Client: My target is a bacterial DUF3467 domain-containing protein. The site combines an exposed strand edge, hydrophobic side chains, acidic loops and a proline-rich tail. How does an 80-residue minibinder satisfy such mixed chemistry?

Target: MTEEKEKPKLSPIRIKAKDEILGGVYSNTMIVTHTREEFILDFLAVFPPQGILNSRVIISPGHLKRIVKTLQENMAKYEERFGTIPESPSPEGGAPPQIQA

Starting binder: DSIEEMTVVGANGSIFRAIFDKKPYVKDEDGNFELDEDSLKVEYLDKNGEWKDAKPYFKWFVKLINLLAKVDEDGRLVQK

The predicted pose of the binder on its target:
Amino acid sequence: MTEEKEKPKLSPIRIKAKDEILGGVYSNTMIVTHTREEFILDFLAVFPPQGILNSRVIISPGHLKRIVKTLQENMAKYEERFGTIPESPSPEGGAPPQIQA
Amino acid sequence: DSIEEMTVVGANGSIFRAIFDKKPYVKDEDGNFELDEDSLKVEYLDKNGEWKDAKPYFKWFVKLINLLAKVDEDGRLVQK
Repeated sequence: MTEEKEKPKLSPIRIKAKDEILGGVYSNTMIVTHTREEFILDFLAVFPPQGILNSRVIISPGHLKRIVKTLQENMAKYEERFGTIPESPSPEGGAPPQIQA
Repeated sequence: DSIEEMTVVGANGSIFRAIFDKKPYVKDEDGNFELDEDSLKVEYLDKNGEWKDAKPYFKWFVKLINLLAKVDEDGRLVQK
């Protein structure tokens, strides 16, 4: 007698990835913008005095909340195995960098 | 929907934010929209985790806003 508990529900998903996406983009700066309905994550490569927006991702508030939780959990697992991730310190003394208008 | 807040996590570890009123732009006499400087608050996060006034960086933030967003017909700031 085969005893099978409740199977997780699986939806068939076909995923297609564009070649240019699989190479990824560099980012050292992120800008998050929100409206009531959306969060927009802009990933930039900034090498002063220049910057380029490499990726924009638009996410619903509810999905972003799940993403944040998942990222926190993954980061905790990483630190458990490999040690504490050093956070980038604030710029010297906490002052913001000089910015050209 | 209008943009309520924009936060920057910079490469050097700096964090800035701009918080907007619902209609931060007003029409001038020629019908062009001008940003009302009193309609947004620009702040940075200091080494103690406290938000401080970032008024000297206001013009830089305006350039960033103009790059990433646009003004609609009603003076609201919206995504491009």

Consultant: The structures and outcomes here are all model predictions, not experimental findings. Initially, the binder's first strand pairs with the target's backbone from N28 to H34. Binder M6, V8, L64 and L68 cover target I31, while binder F16, Y57 and W60 meet the tail. Each step is compared with the incumbent, the best design so far, and every swap is in the binder.

Client: What does S14V do, in the second strand?

Consultant: It ranks about the same, so the starting design stays. Serine touches target P91 and P97, whereas valine keeps only P91. Neighboring binder residues gain some tail contacts and lose others, with no net benefit.

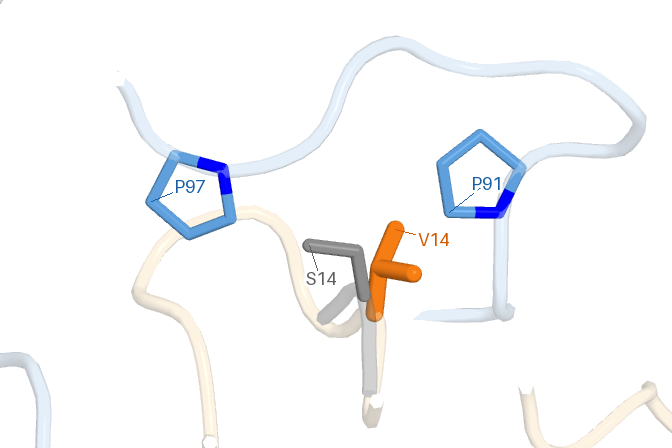
S14V near target P91 and P97, with the old side chain gray, the new one orange and target residues blue. Each close-up shows one of several predicted models, with close polar atoms joined by dashes; the description keeps to bonds found in a majority of the models.

Client: And E4Q+G10S+L68I?

Consultant: No predicted change to speak of, and none is kept. Q4 preserves the backbone pairing with target H34 and rests against H34 and T35, but drops a hydrogen bond to R36. S10, like glycine, hardly reaches the target. I68 retains leucine's contact with target I31 and adds D42.

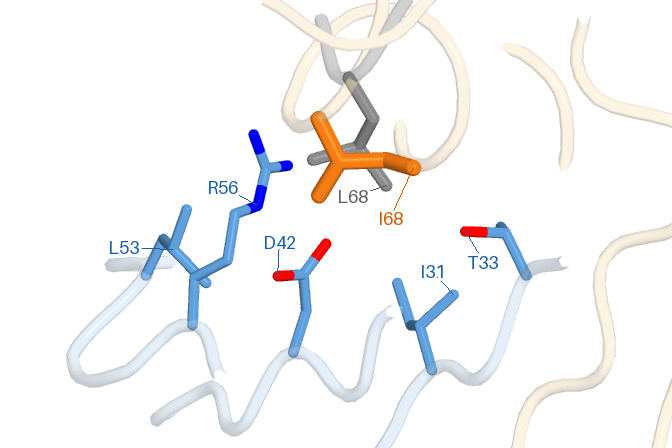
L68I with target I31, T33, D42, L53 and R56.

Client: How does M6A+N12Y fare?

Consultant: It ranks far worse and is dropped. The model cannot place this binder reliably, so there are no new contacts to read. M6 lies against target I31, and loop residue N12 against target P97. Alanine may strip away hydrophobic cover, or tyrosine may crowd the tail; the pair doesn't tell us which.

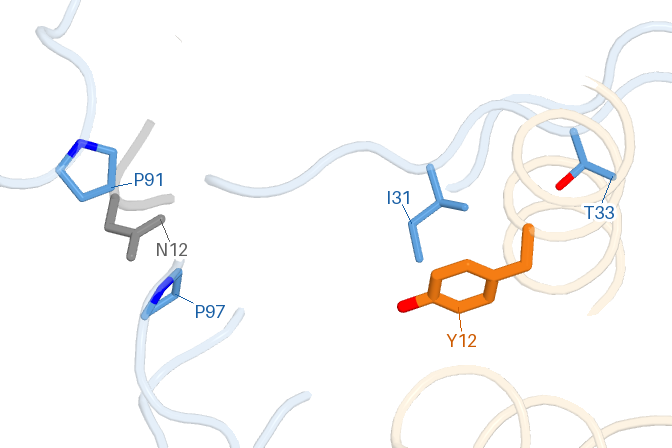
N12Y overlaid on the earlier design's pose, with target I31, T33, P91 and P97.

Client: What about Q79R, near the binder's C-terminus?

Consultant: A predicted gain, and it becomes the incumbent. Glutamine touches only target I40. Arginine keeps that, reaches I58 and forms a salt bridge with E38. It probably suits this spot because its long aliphatic stem can lie along the isoleucines while its positive tip meets the acid.

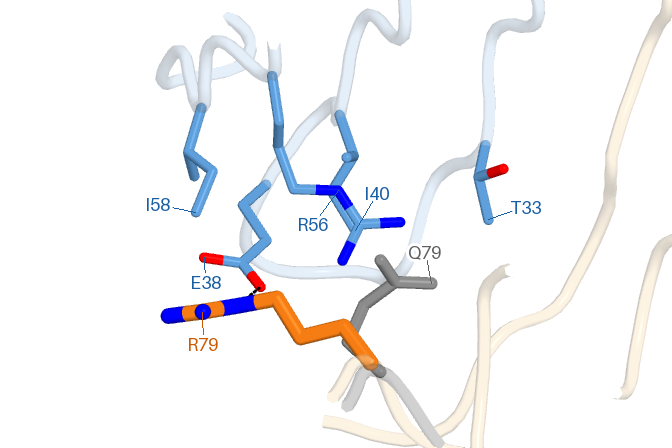
Q79R with target T33, E38, I40, R56 and I58.

Client: Then D1S+A11Y?

Consultant: This ranks better, and both swaps carry forward. D1 only grazes the target and brings a negative charge near its E37. Neutral serine hydrogen-bonds to E37 and to the backbone of R36. At the first strand's other end, Y11 keeps alanine's hydrogen bonds to target N28 and T29, while its ring reaches V46, P48 and P97. Less repulsion and more buried surface are both plausible, but this step cannot divide the credit.

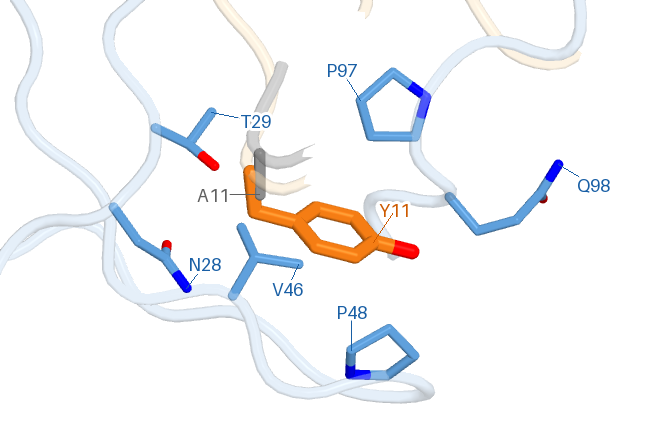
A11Y with target N28, T29, V46, P48, P97 and Q98.

Client: What comes of E5F+K47R+R79Y?

Consultant: A large predicted loss, so the incumbent stands. F5 still touches target H34 but loses glutamate's backbone pairing with it. Y79 keeps target I40 and finds T33 and T35, giving up I58 and the E38 salt bridge. Binder S1 also loses hydrogen bonds. R47, in a loop that scarcely met the target, gains a salt bridge to target E92, apparently too little to compensate.

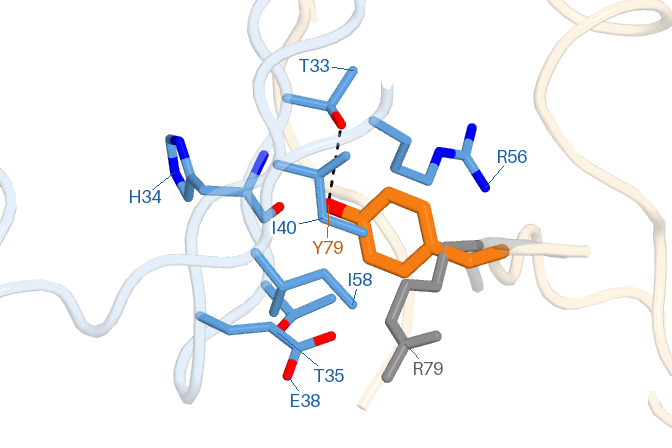
R79Y with target T33, H34, T35, E38, I40, R56 and I58.

Client: And E4Q+Y11G?

Consultant: It ranks level with the incumbent and is not adopted. G11 keeps the hydrogen bonds to target N28 and T29 but gives up the ring's contacts, while Q4 adds contact with target H34 and T35. The swaps might offset each other, or the ring may matter little in this design.

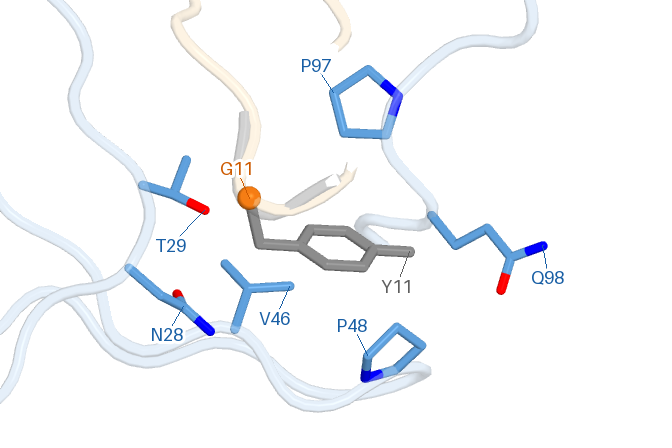
Y11G with target N28, T29, V46, P48, P97 and Q98.

Client: How about E5S+T7W+Y11I?

Consultant: That ranks worse and is set aside. S5 loses the pairing with target H34. I11 still touches target N28, V46 and P48, but loses P97 and the hydrogen bonds to N28 and T29. W7 merely preserves threonine's backbone bond to target V32. I infer that the paired strand loosens at both ends.

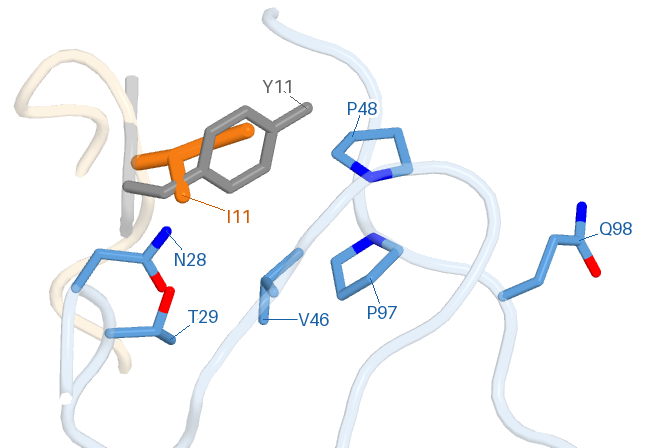
Y11I with target N28, T29, V46, P48, P97 and Q98.

Client: What does K47M give?

Consultant: No real change in rank, so lysine stays. Both side chains only brush target S90, suggesting that the charge does little here.

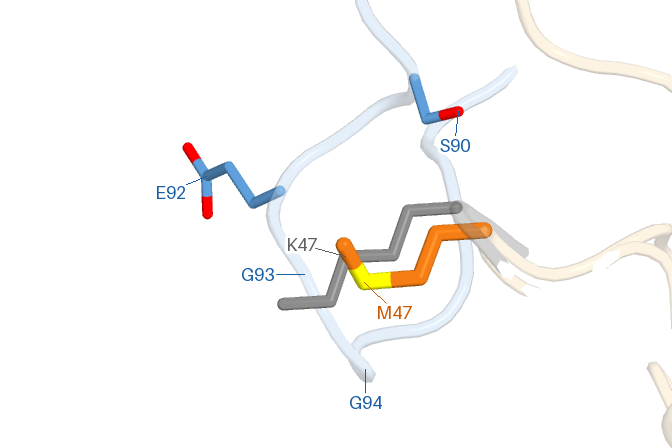
K47M with target S90, E92, G93 and G94.

Client: And G10Y+K47N?

Consultant: The ranking holds steady, and neither is kept. Y10 reaches target P97, which glycine scarcely touches, and N47 hydrogen-bonds to target S90 and E92. Exposed hydrogen bonds often just replace bonds to water, but the contacts don't really explain the tie.

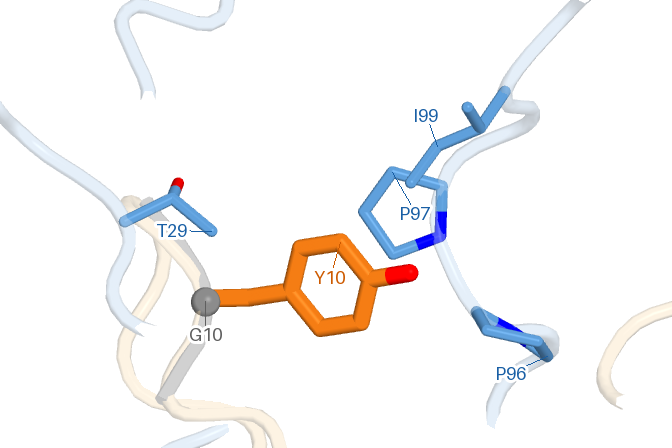
G10Y with target T29, P96, P97 and I99.

Client: Where does S1Q+L68G land?

Consultant: Far below the incumbent, with no trustworthy predicted arrangement, so it is discarded. The swaps replace the serine bonded to target R36 and E37, and the leucine covering target I31. Glycine removes hydrophobic bulk and tends to destabilize helices, which makes it a suspect, though neither swap is isolated.

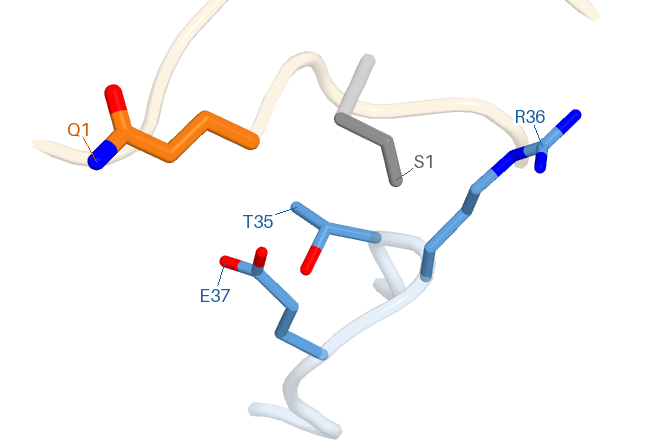
S1Q with target T35, R36 and E37.

Client: What happens with T7V+G10L+F16Y?

Consultant: It ranks better, and all three enter the incumbent. V7 keeps the backbone bond to target V32 and adds a nonpolar contact, as a methyl replaces threonine's hydroxyl. L10 reaches target P97. Y16 retains phenylalanine's contact with target P96, and its hydroxyl can account for a new hydrogen bond to the G94 backbone. Binder N12 and Y44 also gain tail contacts. Each swap looks suitable, but the gain belongs to the set.

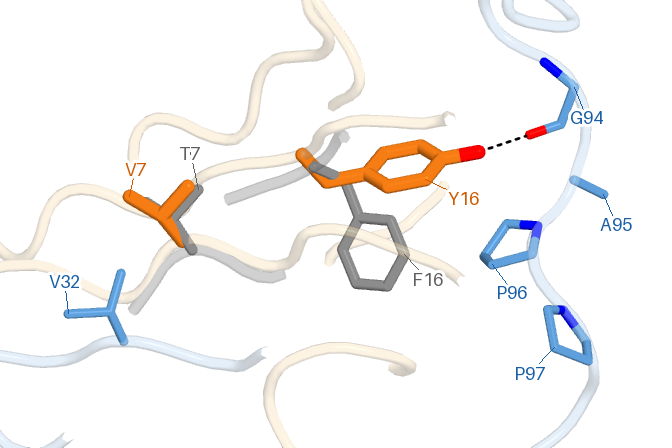
T7V and F16Y with target V32, G94, A95, P96 and P97.

Client: And V8I+F33W+V71P?

Consultant: A predicted loss, so none carries forward. I8 touches target I31 just as valine does, and binder positions 33 and 71 make no lasting target contact before or after. Yet binder E5 loses target H34, and V7 loses its side-chain contact with V32. The effect may travel through the binder's fold, since proline at 71 removes a backbone hydrogen-bond donor from a strand.

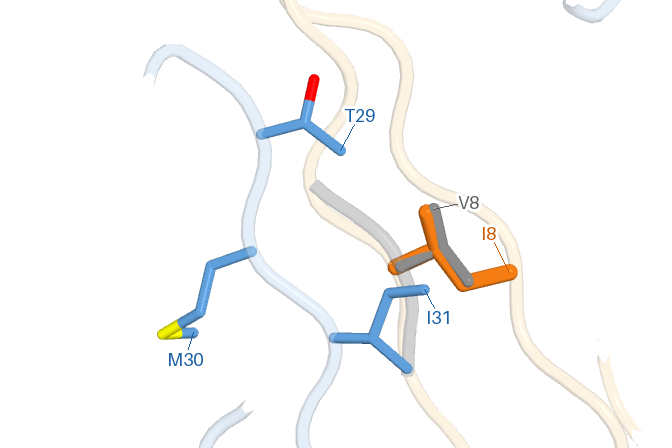
V8I with target T29, M30 and I31.

Client: What about L45Y, in the fifth strand?

Consultant: Its rank is essentially unchanged, and leucine remains. Leucine only skims target S90, and tyrosine finds no steady partner. Binder V7's side-chain contact with target V32 also lapses, without evident cost.

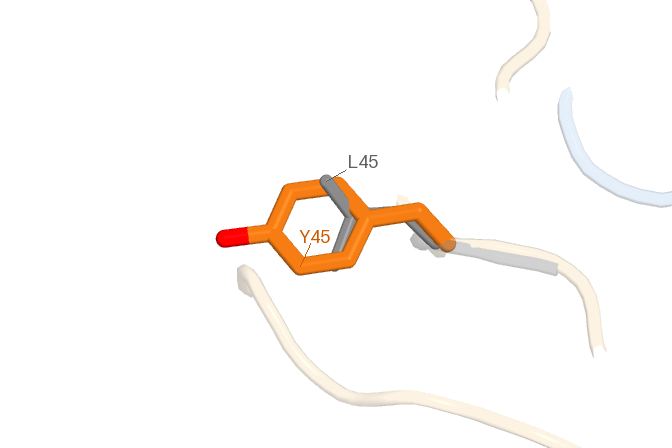
L45Y, with no target residue close enough to be drawn.

Client: How does E5A+Y11G+Y16F do?

Consultant: It ranks far worse and is not kept. A5 and G11 preserve their backbone hydrogen bonds but shed side-chain contacts, with target H34 and with V46, P48 and P97 respectively. F16 loses both target G94 and P96, and binder Y44 and Y57 lose tail contacts too. Backbone pairing seems unable to make up for so much lost side-chain support.

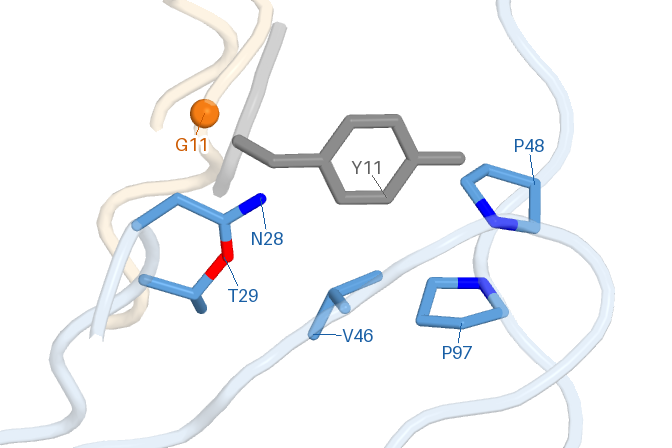
Y11G with target N28, T29, V46, P48 and P97.

Client: And Y11G alone?

Consultant: A plain predicted loss, so tyrosine stays. Glycine keeps the pairing with target N28 but loses the T29 hydrogen bond and the ring's contacts, and other tail contacts shift. The ring evidently helps this incumbent. Since glycine was tolerated alongside E4Q in an earlier design, its value seems to depend on context.

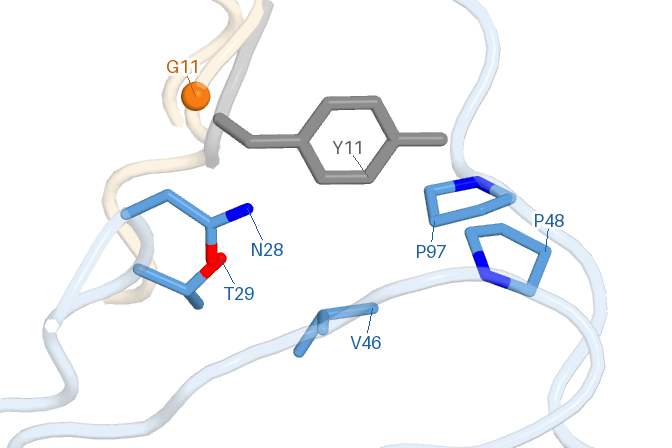
Y11G with target N28, T29, V46, P48 and P97.

Client: What does L10I do?

Consultant: It ranks worse, leaving leucine in place. Isoleucine keeps target P97 and adds P96, and binder K47 gains a salt bridge to target E92. However, binder K63 loses target I99, and Y57 no longer rests against G94. Branching closer to the backbone may nudge the tail into a poorer fit.

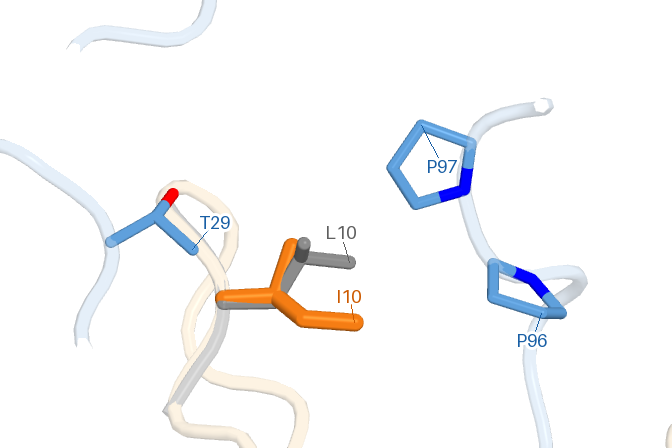
L10I with target T29, P96 and P97.

Client: And V8I alone?

Consultant: It ties with the incumbent, which stays. Either side chain covers target I31, and some peripheral contacts with target P91 and E92 fade harmlessly. This suggests that the earlier loss with V8I+F33W+V71P involves one or both of the other swaps.

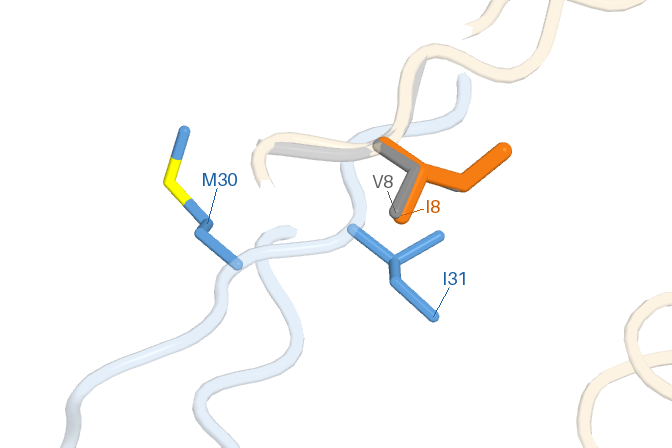
V8I with target M30 and I31.

Client: Which design comes out on top?

Consultant: The one carrying D1S+T7V+G10L+A11Y+F16Y+Q79R. It ranks far better than the start, and its interface is confidently predicted.

Final binder: SSIEEMVVVLYNGSIYRAIFDKKPYVKDEDGNFELDEDSLKVEYLDKNGEWKDAKPYFKWFVKLINLLAKVDEDGRLVRK

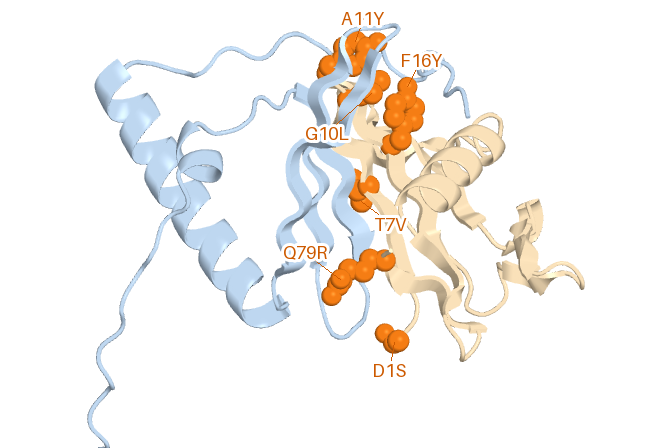
The whole final complex, with the target pale blue, the binder pale orange and side chains that differ from the start as orange spheres.

Client: So what does this target want from a binder?

Consultant: The predictions favor a strand paired along target N28 to H34, backed by hydrophobic side chains at binder positions 6, 8, 64 and 68 around target I31. The best-supported individual choices are arginine at 79, spanning target E38, I40 and I58; tyrosine at 11, against target V46, P48 and P97; and leucine rather than isoleucine at 10. Small, neutral S1 by the acidic loop, nonpolar V7 against target V32, and Y16 at the tail are favored as parts of combinations. Binder Y57 and W60 also hold the tail in the model, though no swap tests them.

The predictions disfavor combinations that disrupt the strand pairing, shrink the side chains covering target I31, or put proline in a supporting strand. Every variant replacing binder E5 ranks worse, though always alongside other swaps. Changes at binder positions 14, 45 and 47 show no predicted benefit, and an extra contact is worth little if it displaces others.